# A nanobody against a head-to-tail joining protein

The target is a head-to-tail joining protein, and the binder is a 124-residue nanobody (VHH).

Target sequence: MTLAQRIAEAETALHELMTGKAVVEVVDQNGERVRYSVANRQALQNYIQTLKADLAAEVAGTSPVTGPLRFWW

Starting nanobody: QVQLQESGGGLVQAGGSLRLSCAASGRDFRYHGDGWFRQAPGKEREFVATVFFLTGFTVYADFVKGRFTLSRDNAKNMVYLQMNSLKPEDTAVYYCGALATPLDSSRSDLEFYWGQGTQVTVSS

The two are predicted to dock like this:
Amino acid sequence: MTLAQRIAEAETALHELMTGKAVVEVVDQNGERVRYSVANRQALQNYIQTLKADLAAEVAGTSPVTGPLRFWW
Amino acid sequence: QVQLQESGGGLVQAGGSLRLSCAASGRDFRYHGDGWFRQAPGKEREFVATVFFLTGFTVYADFVKGRFTLSRDNAKNMVYLQMNSLKPEDTAVYYCGALATPLDSSRSDLEFYWGQGTQVTVSS
């Protein structure tokens, strides 16, 4: 999965928790299923912030010739 | 299948403005985000901007420098790229991309879909 795909998955999972789902699962970069509940919701929020920071950093380092488009394509 | 159609391209003088539109069709999909890319003749495709719909998280390429703004009409699944202060170096074909998942997929595969592009030409 690319950074964009991981952000979309993780934001959807957080939304489901915040709207009443007891447990959600997210697959991390290593292919591991990580379970979240209201009790550890902050860990999911921290993970999302890490992904967004990584995307912003990839974009900020982009030249017009090459760049972060490989994680988006 | 998801179909994406760009519109709003054309010829404009430097310093001018255009608004590009991206219309997504495909009733059995959930849309997670949109991206804009551009390609000038003889150059590689380059990232312009992206938005994630659930939170509104938005990223612009550095060359945009506040000149372009993404917006979305949630009711219509329409995304707009407002392009202001256009320069000749903005001349390119602009492609809309969407990140979507089939509603009936038990595997929840997030996939990218592309439009055919719209030409933007900025004259000096």

The site combines a helical surface, including target A4, Q5, I7, A8, E11, K52 and L55, with a tail ending in W72 and W73. The nanobody met the helices mainly through its CDR loops and the tail mainly through its framework. Numbering is sequential along each chain and follows no antibody scheme.

All structures and binding effects here were computed, not measured. Each candidate was compared with the parent, the best design up to that point.

## T50I

T50I in CDR2 sharply lowered predicted affinity. The threonine had only grazed target L55 and W72, and with isoleucine the complex could not be modelled reliably. There may be little room here for a larger, wholly nonpolar side chain.

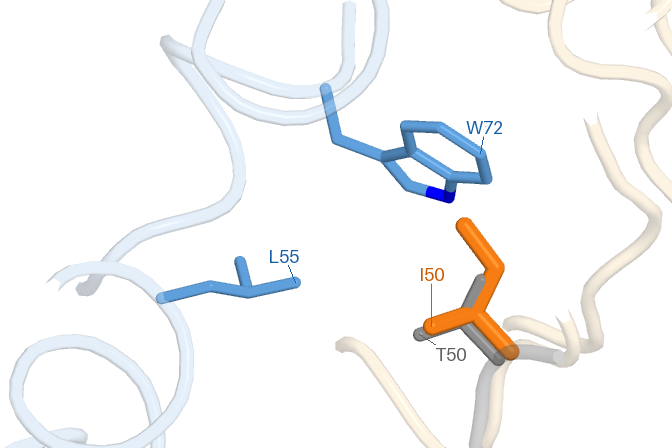
T50I overlaid on the parent's pose near target L55 and W72, with the old side chain gray, the new one orange and target residues blue. Each close-up shows one of several predicted models, with close polar atoms joined by dashes; the text follows the consensus of the predictions, so the two can differ.

## L99T

L99T in CDR3 was predicted to destabilize the complex strongly. Leucine had rested against target Q5, whereas threonine touched W72, as did binder T50. The new contacts apparently could not replace leucine's longer reach toward the helix.

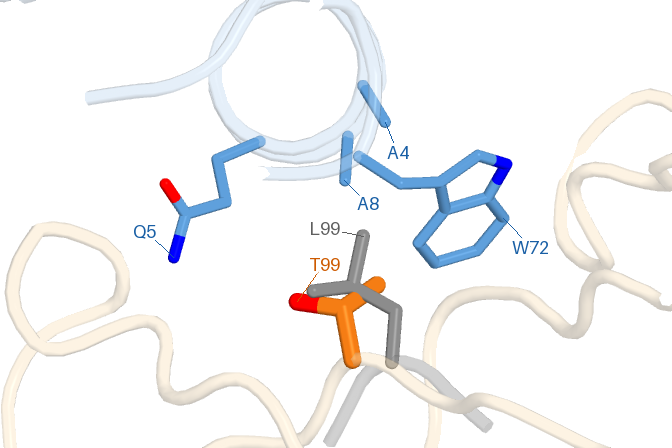
L99T with target A4, Q5, A8 and W72.

## F57L

With F57L in CDR2, predicted affinity was far lower. The phenylalanine had lain against target K52, and the leucine variant had no dependable placement. A flat ring can cover lysine's hydrocarbon stem, which leucine may do less well.

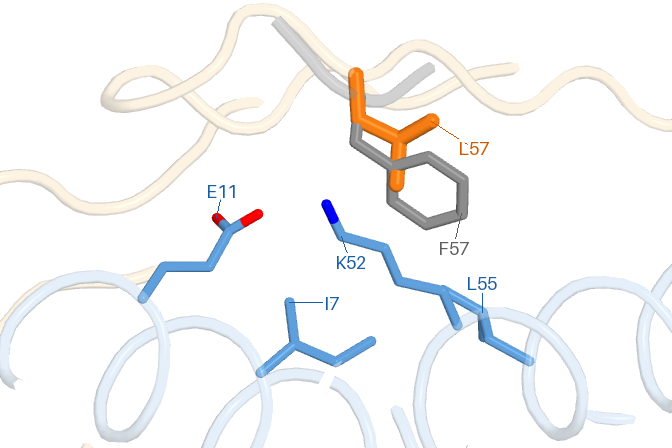
F57L overlaid on the parent's pose near target I7, E11, K52 and L55.

## L54P

The predicted effect of L54P in CDR2 was strongly negative. Leucine had contacted target E11 and H15, but the binding mode became uncertain with proline, which may both lack the reach and constrain the loop's backbone.

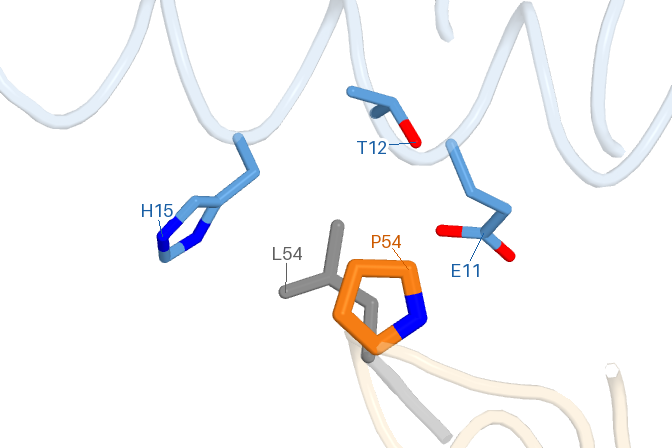
L54P with target E11, T12 and H15.

## F52N

F52N in CDR2 greatly decreased predicted affinity. The ring had sat on a hydrophobic patch formed by target A4, I7 and L55. No reliable arrangement emerged with asparagine, whose small polar amide is probably a poor cover for that surface.

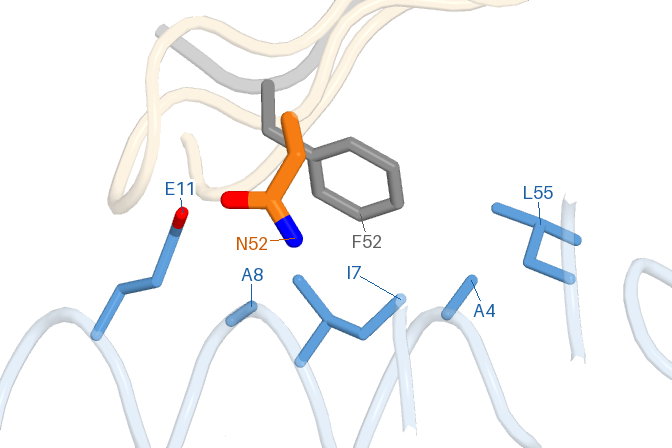
F52N overlaid on the parent's pose near target A4, I7, A8, E11 and L55.

## T55S

T55S in CDR2 increased predicted affinity. Threonine had both hydrogen-bonded to target E11 and packed against it, while serine kept only the hydrogen bond. Elsewhere, binder T50 gained contact with target W72, L54 with T12, and R107 with E9. Removing the methyl group while retaining the hydroxyl may have let the nanobody settle more closely. This candidate became the parent.

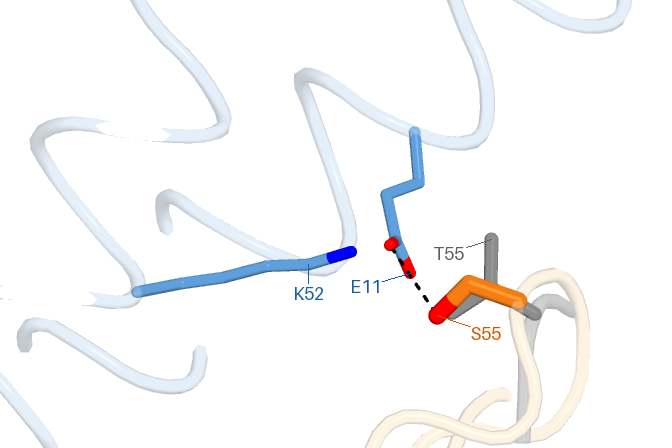
T55S with target E11 and K52.

## F57Q

F57Q was predicted to destabilize the complex severely. The ring that had covered target K52 was gone, and the model could not place the variant with confidence. As with leucine, the missing aromatic face is a plausible cause.

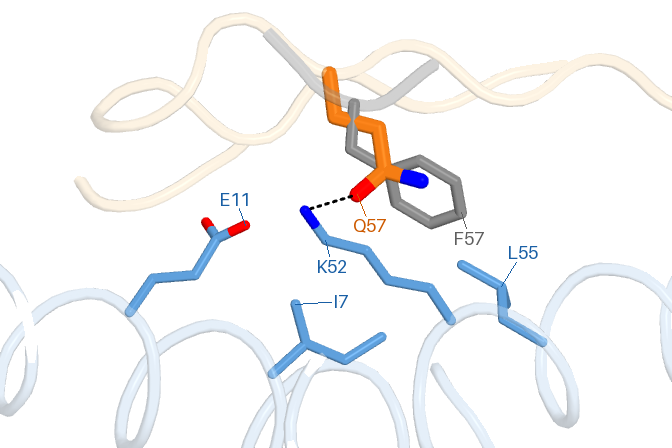
F57Q with target I7, E11, K52 and L55.

## L54Y

Predicted affinity was much lower with L54Y. The parent's leucine now spanned target E11, T12 and H15, whereas tyrosine gave no trustworthy model of the complex. Its long, rigid ring may not fit that stretch of helix.

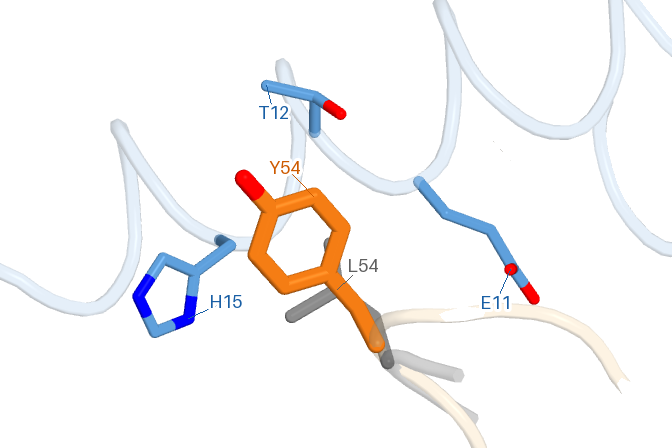
L54Y overlaid on the parent's pose near target E11, T12 and H15.

## L110Y

L110Y in CDR3 was predicted to stabilize the complex. Like leucine, tyrosine lay against target Q5, A8 and E9 and made a backbone hydrogen bond to Q5. Binder R45 lost contact with target W73, and binder R107 with E9 and T12. The contacts alone do not explain the gain, although a broad ring with a polar tip may suit this partly polar surface. The edit was carried forward alongside T55S.

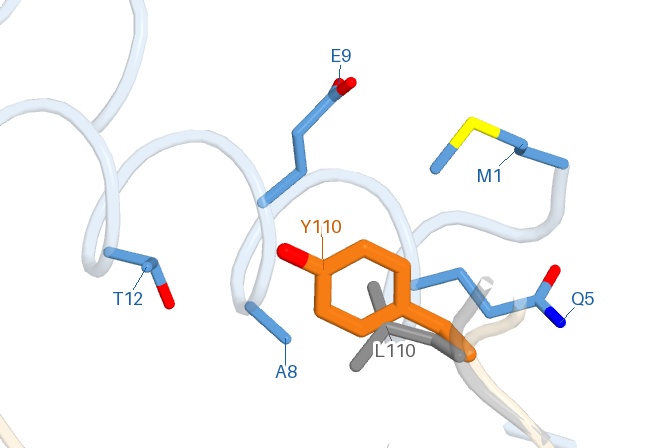
L110Y with target M1, Q5, A8, E9 and T12.

## S108R

S108R in CDR3 left predicted affinity essentially unchanged. Serine had made no persistent contact. Arginine formed a salt bridge with target E25 but also approached the positive R33, so attraction and repulsion may have cancelled. Contact with target W73 was regained by binder R45 and lost by F112. The edit was not kept.

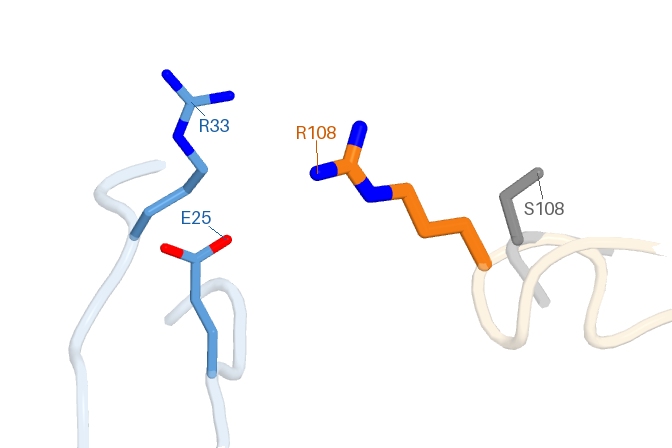
S108R with target E25 and R33.

## F29Y

For F29Y in CDR1, the predicted effect was large and negative. The phenylalanine had no lasting contact with the target, yet adding a hydroxyl left the binding mode unresolved. Contacts do not account for this, though F29 may support the loop's shape from within.

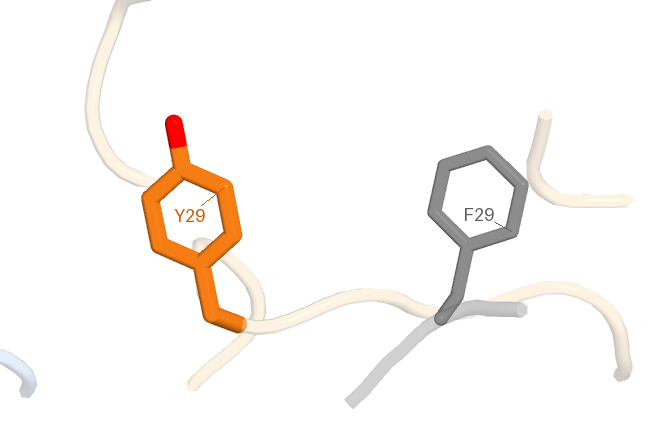
F29Y overlaid on the parent's pose, with no target residue close enough to be drawn.

## L54I

With L54I, predicted affinity stayed about the same. Isoleucine touched target E11, T12 and H15 just as leucine had, suggesting that an aliphatic side chain of this size fits with either branching pattern. The parent kept its leucine.

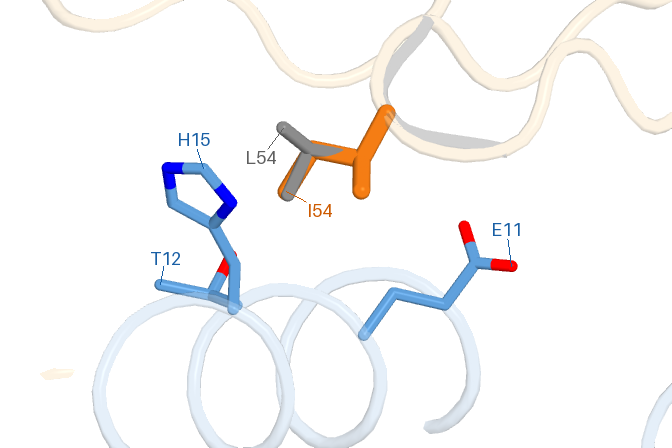
L54I with target E11, T12 and H15.

## R107Y

The predicted effect of R107Y in CDR3 was neutral. Neither this parent's arginine nor the tyrosine engaged the target consistently, which probably explains the tolerance. Binder L99 picked up a contact with target W72 to no clear benefit, and the parent remained unchanged.

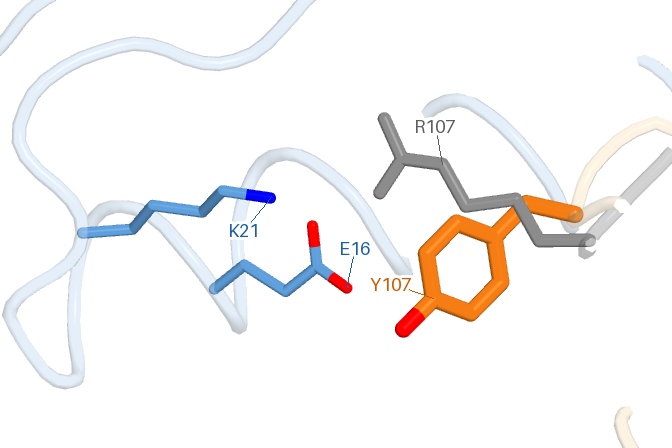
R107Y with target E16 and K21.

## F57I

F57I lowered predicted affinity markedly. In place of the ring's contact with target K52, there was again no well-defined complex. Leucine, glutamine and isoleucine all fared poorly, which suggests that this position depends on the ring's size and flatness as well as its hydrophobicity.

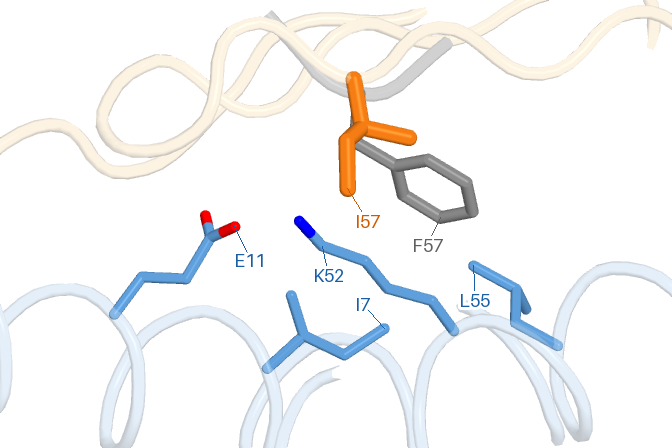
F57I overlaid on the parent's pose near target I7, E11, K52 and L55.

## L54H

Predicted affinity decreased steeply with L54H. Histidine retained leucine's contacts with target E11 and H15 but not T12, and binder F47 lost contact with target W72. Together with the proline, tyrosine and isoleucine results, this points to a preference for a medium-sized, branched aliphatic side chain.

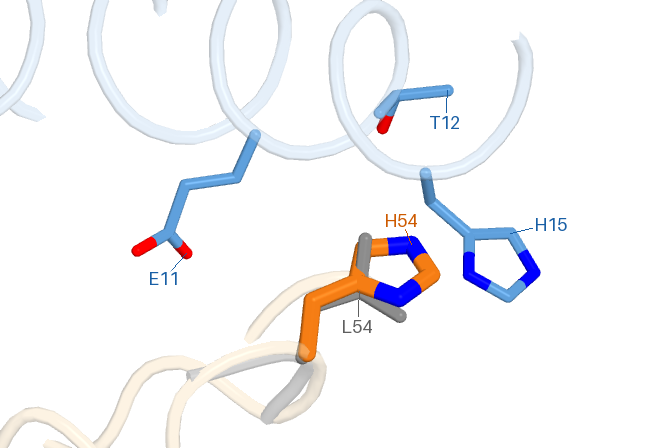
L54H with target E11, T12 and H15.

## F52L

F52L was predicted to destabilize the complex greatly. Phenylalanine had bridged target A4, I7 and L55, but leucine reached only I7. Binder V59 gained contact with target L55, while binder L99 and F112 both lost A4. Like asparagine, leucine seems too small to cover the patch, despite being nonpolar.

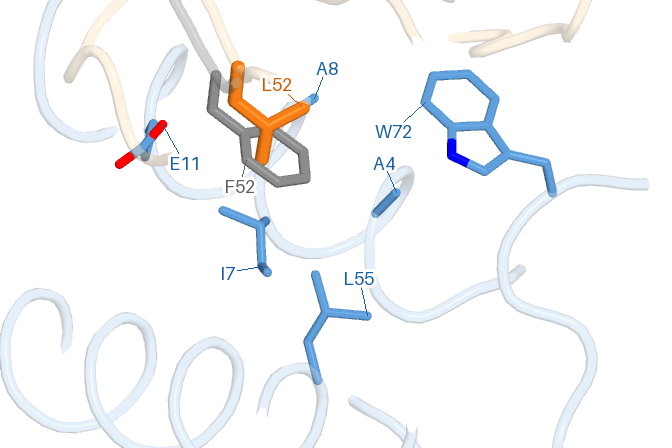
F52L with target A4, I7, A8, E11, L55 and W72.

## L99E

L99E gave far lower predicted affinity. In this parent, leucine nestled against target A4, Q5 and A8, and the glutamate variant could not be positioned reliably. Burying a charge beside alanines is likely to be costly, and the threonine result also fits a need for nonpolar bulk here.

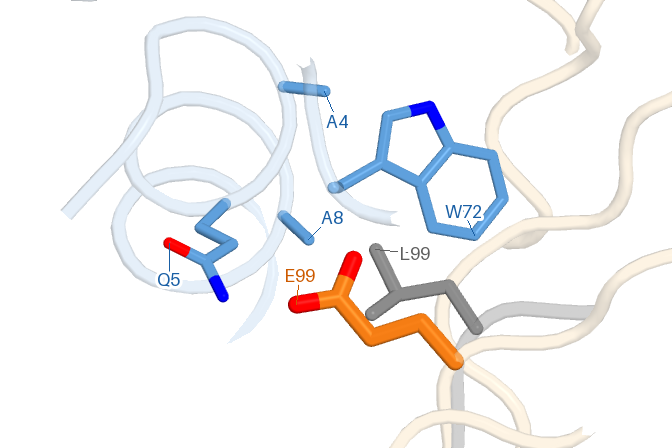
L99E with target A4, Q5, A8 and W72.

## G35D

G35D, at the end of CDR1, had a strongly negative predicted effect. Glycine had only brushed target W73, and aspartate left the nanobody's placement in doubt. A charged side chain may intrude on space that the target's tryptophans need.

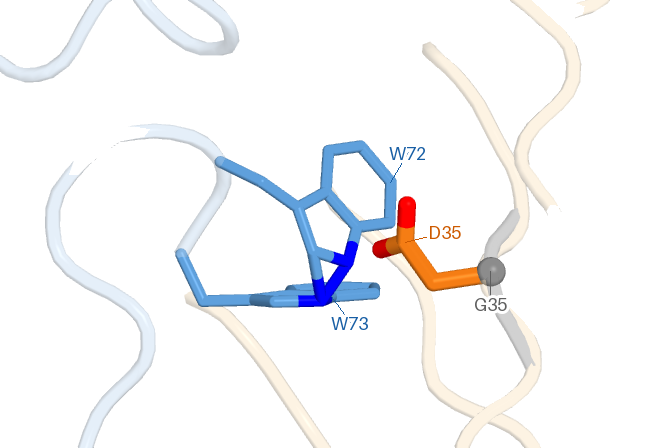
G35D overlaid on the parent's pose near target W72 and W73.

## The final design

The best design carried T55S/L110Y. Its predicted affinity was far higher than that of the starting nanobody, and its interface was modelled with confidence.

Final nanobody: QVQLQESGGGLVQAGGSLRLSCAASGRDFRYHGDGWFRQAPGKEREFVATVFFLSGFTVYADFVKGRFTLSRDNAKNMVYLQMNSLKPEDTAVYYCGALATPLDSSRSDYEFYWGQGTQVTVSS

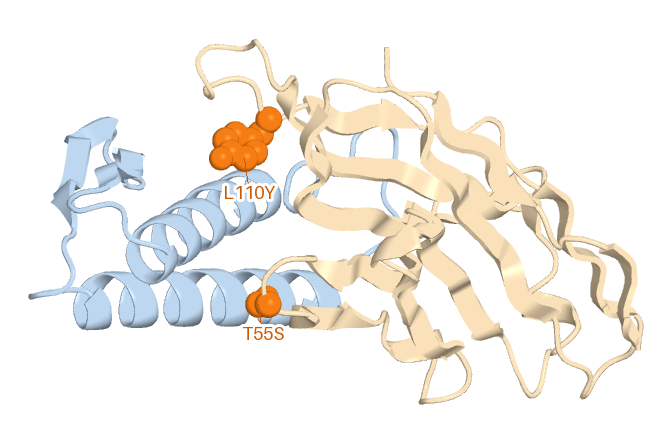
The final complex, with the target pale blue, the binder pale orange and the side chains changed from the start shown as orange spheres.

## What this target wants from a binder

The predictions favor close nonpolar packing along the target's helices. In CDR2, they favor phenylalanine at 52 over target A4, I7 and L55, phenylalanine at 57 against K52, and leucine or isoleucine at 54 along E11, T12 and H15. At binder position 55, serine is preferred to threonine as the hydrogen-bond partner of E11. In CDR3, they favor leucine at 99 against target A4, Q5 and A8, and tyrosine at 110 across Q5, A8 and E9.

Binder F37, F47, F112 and W114 supply aromatic surfaces for target W72 and W73. Binder H32 touches target A8, and binder V59 meets the target's own V59. None of these was edited, so their preferences remain untested.

The predictions argue against smaller, non-aromatic residues at binder 52 and 57, ring-containing residues at 54, polar residues at 99, added bulk or charge at 35 and 50, and tyrosine at 29. Peripheral edits at 107 and 108 brought no predicted gain, even when one formed a new salt bridge.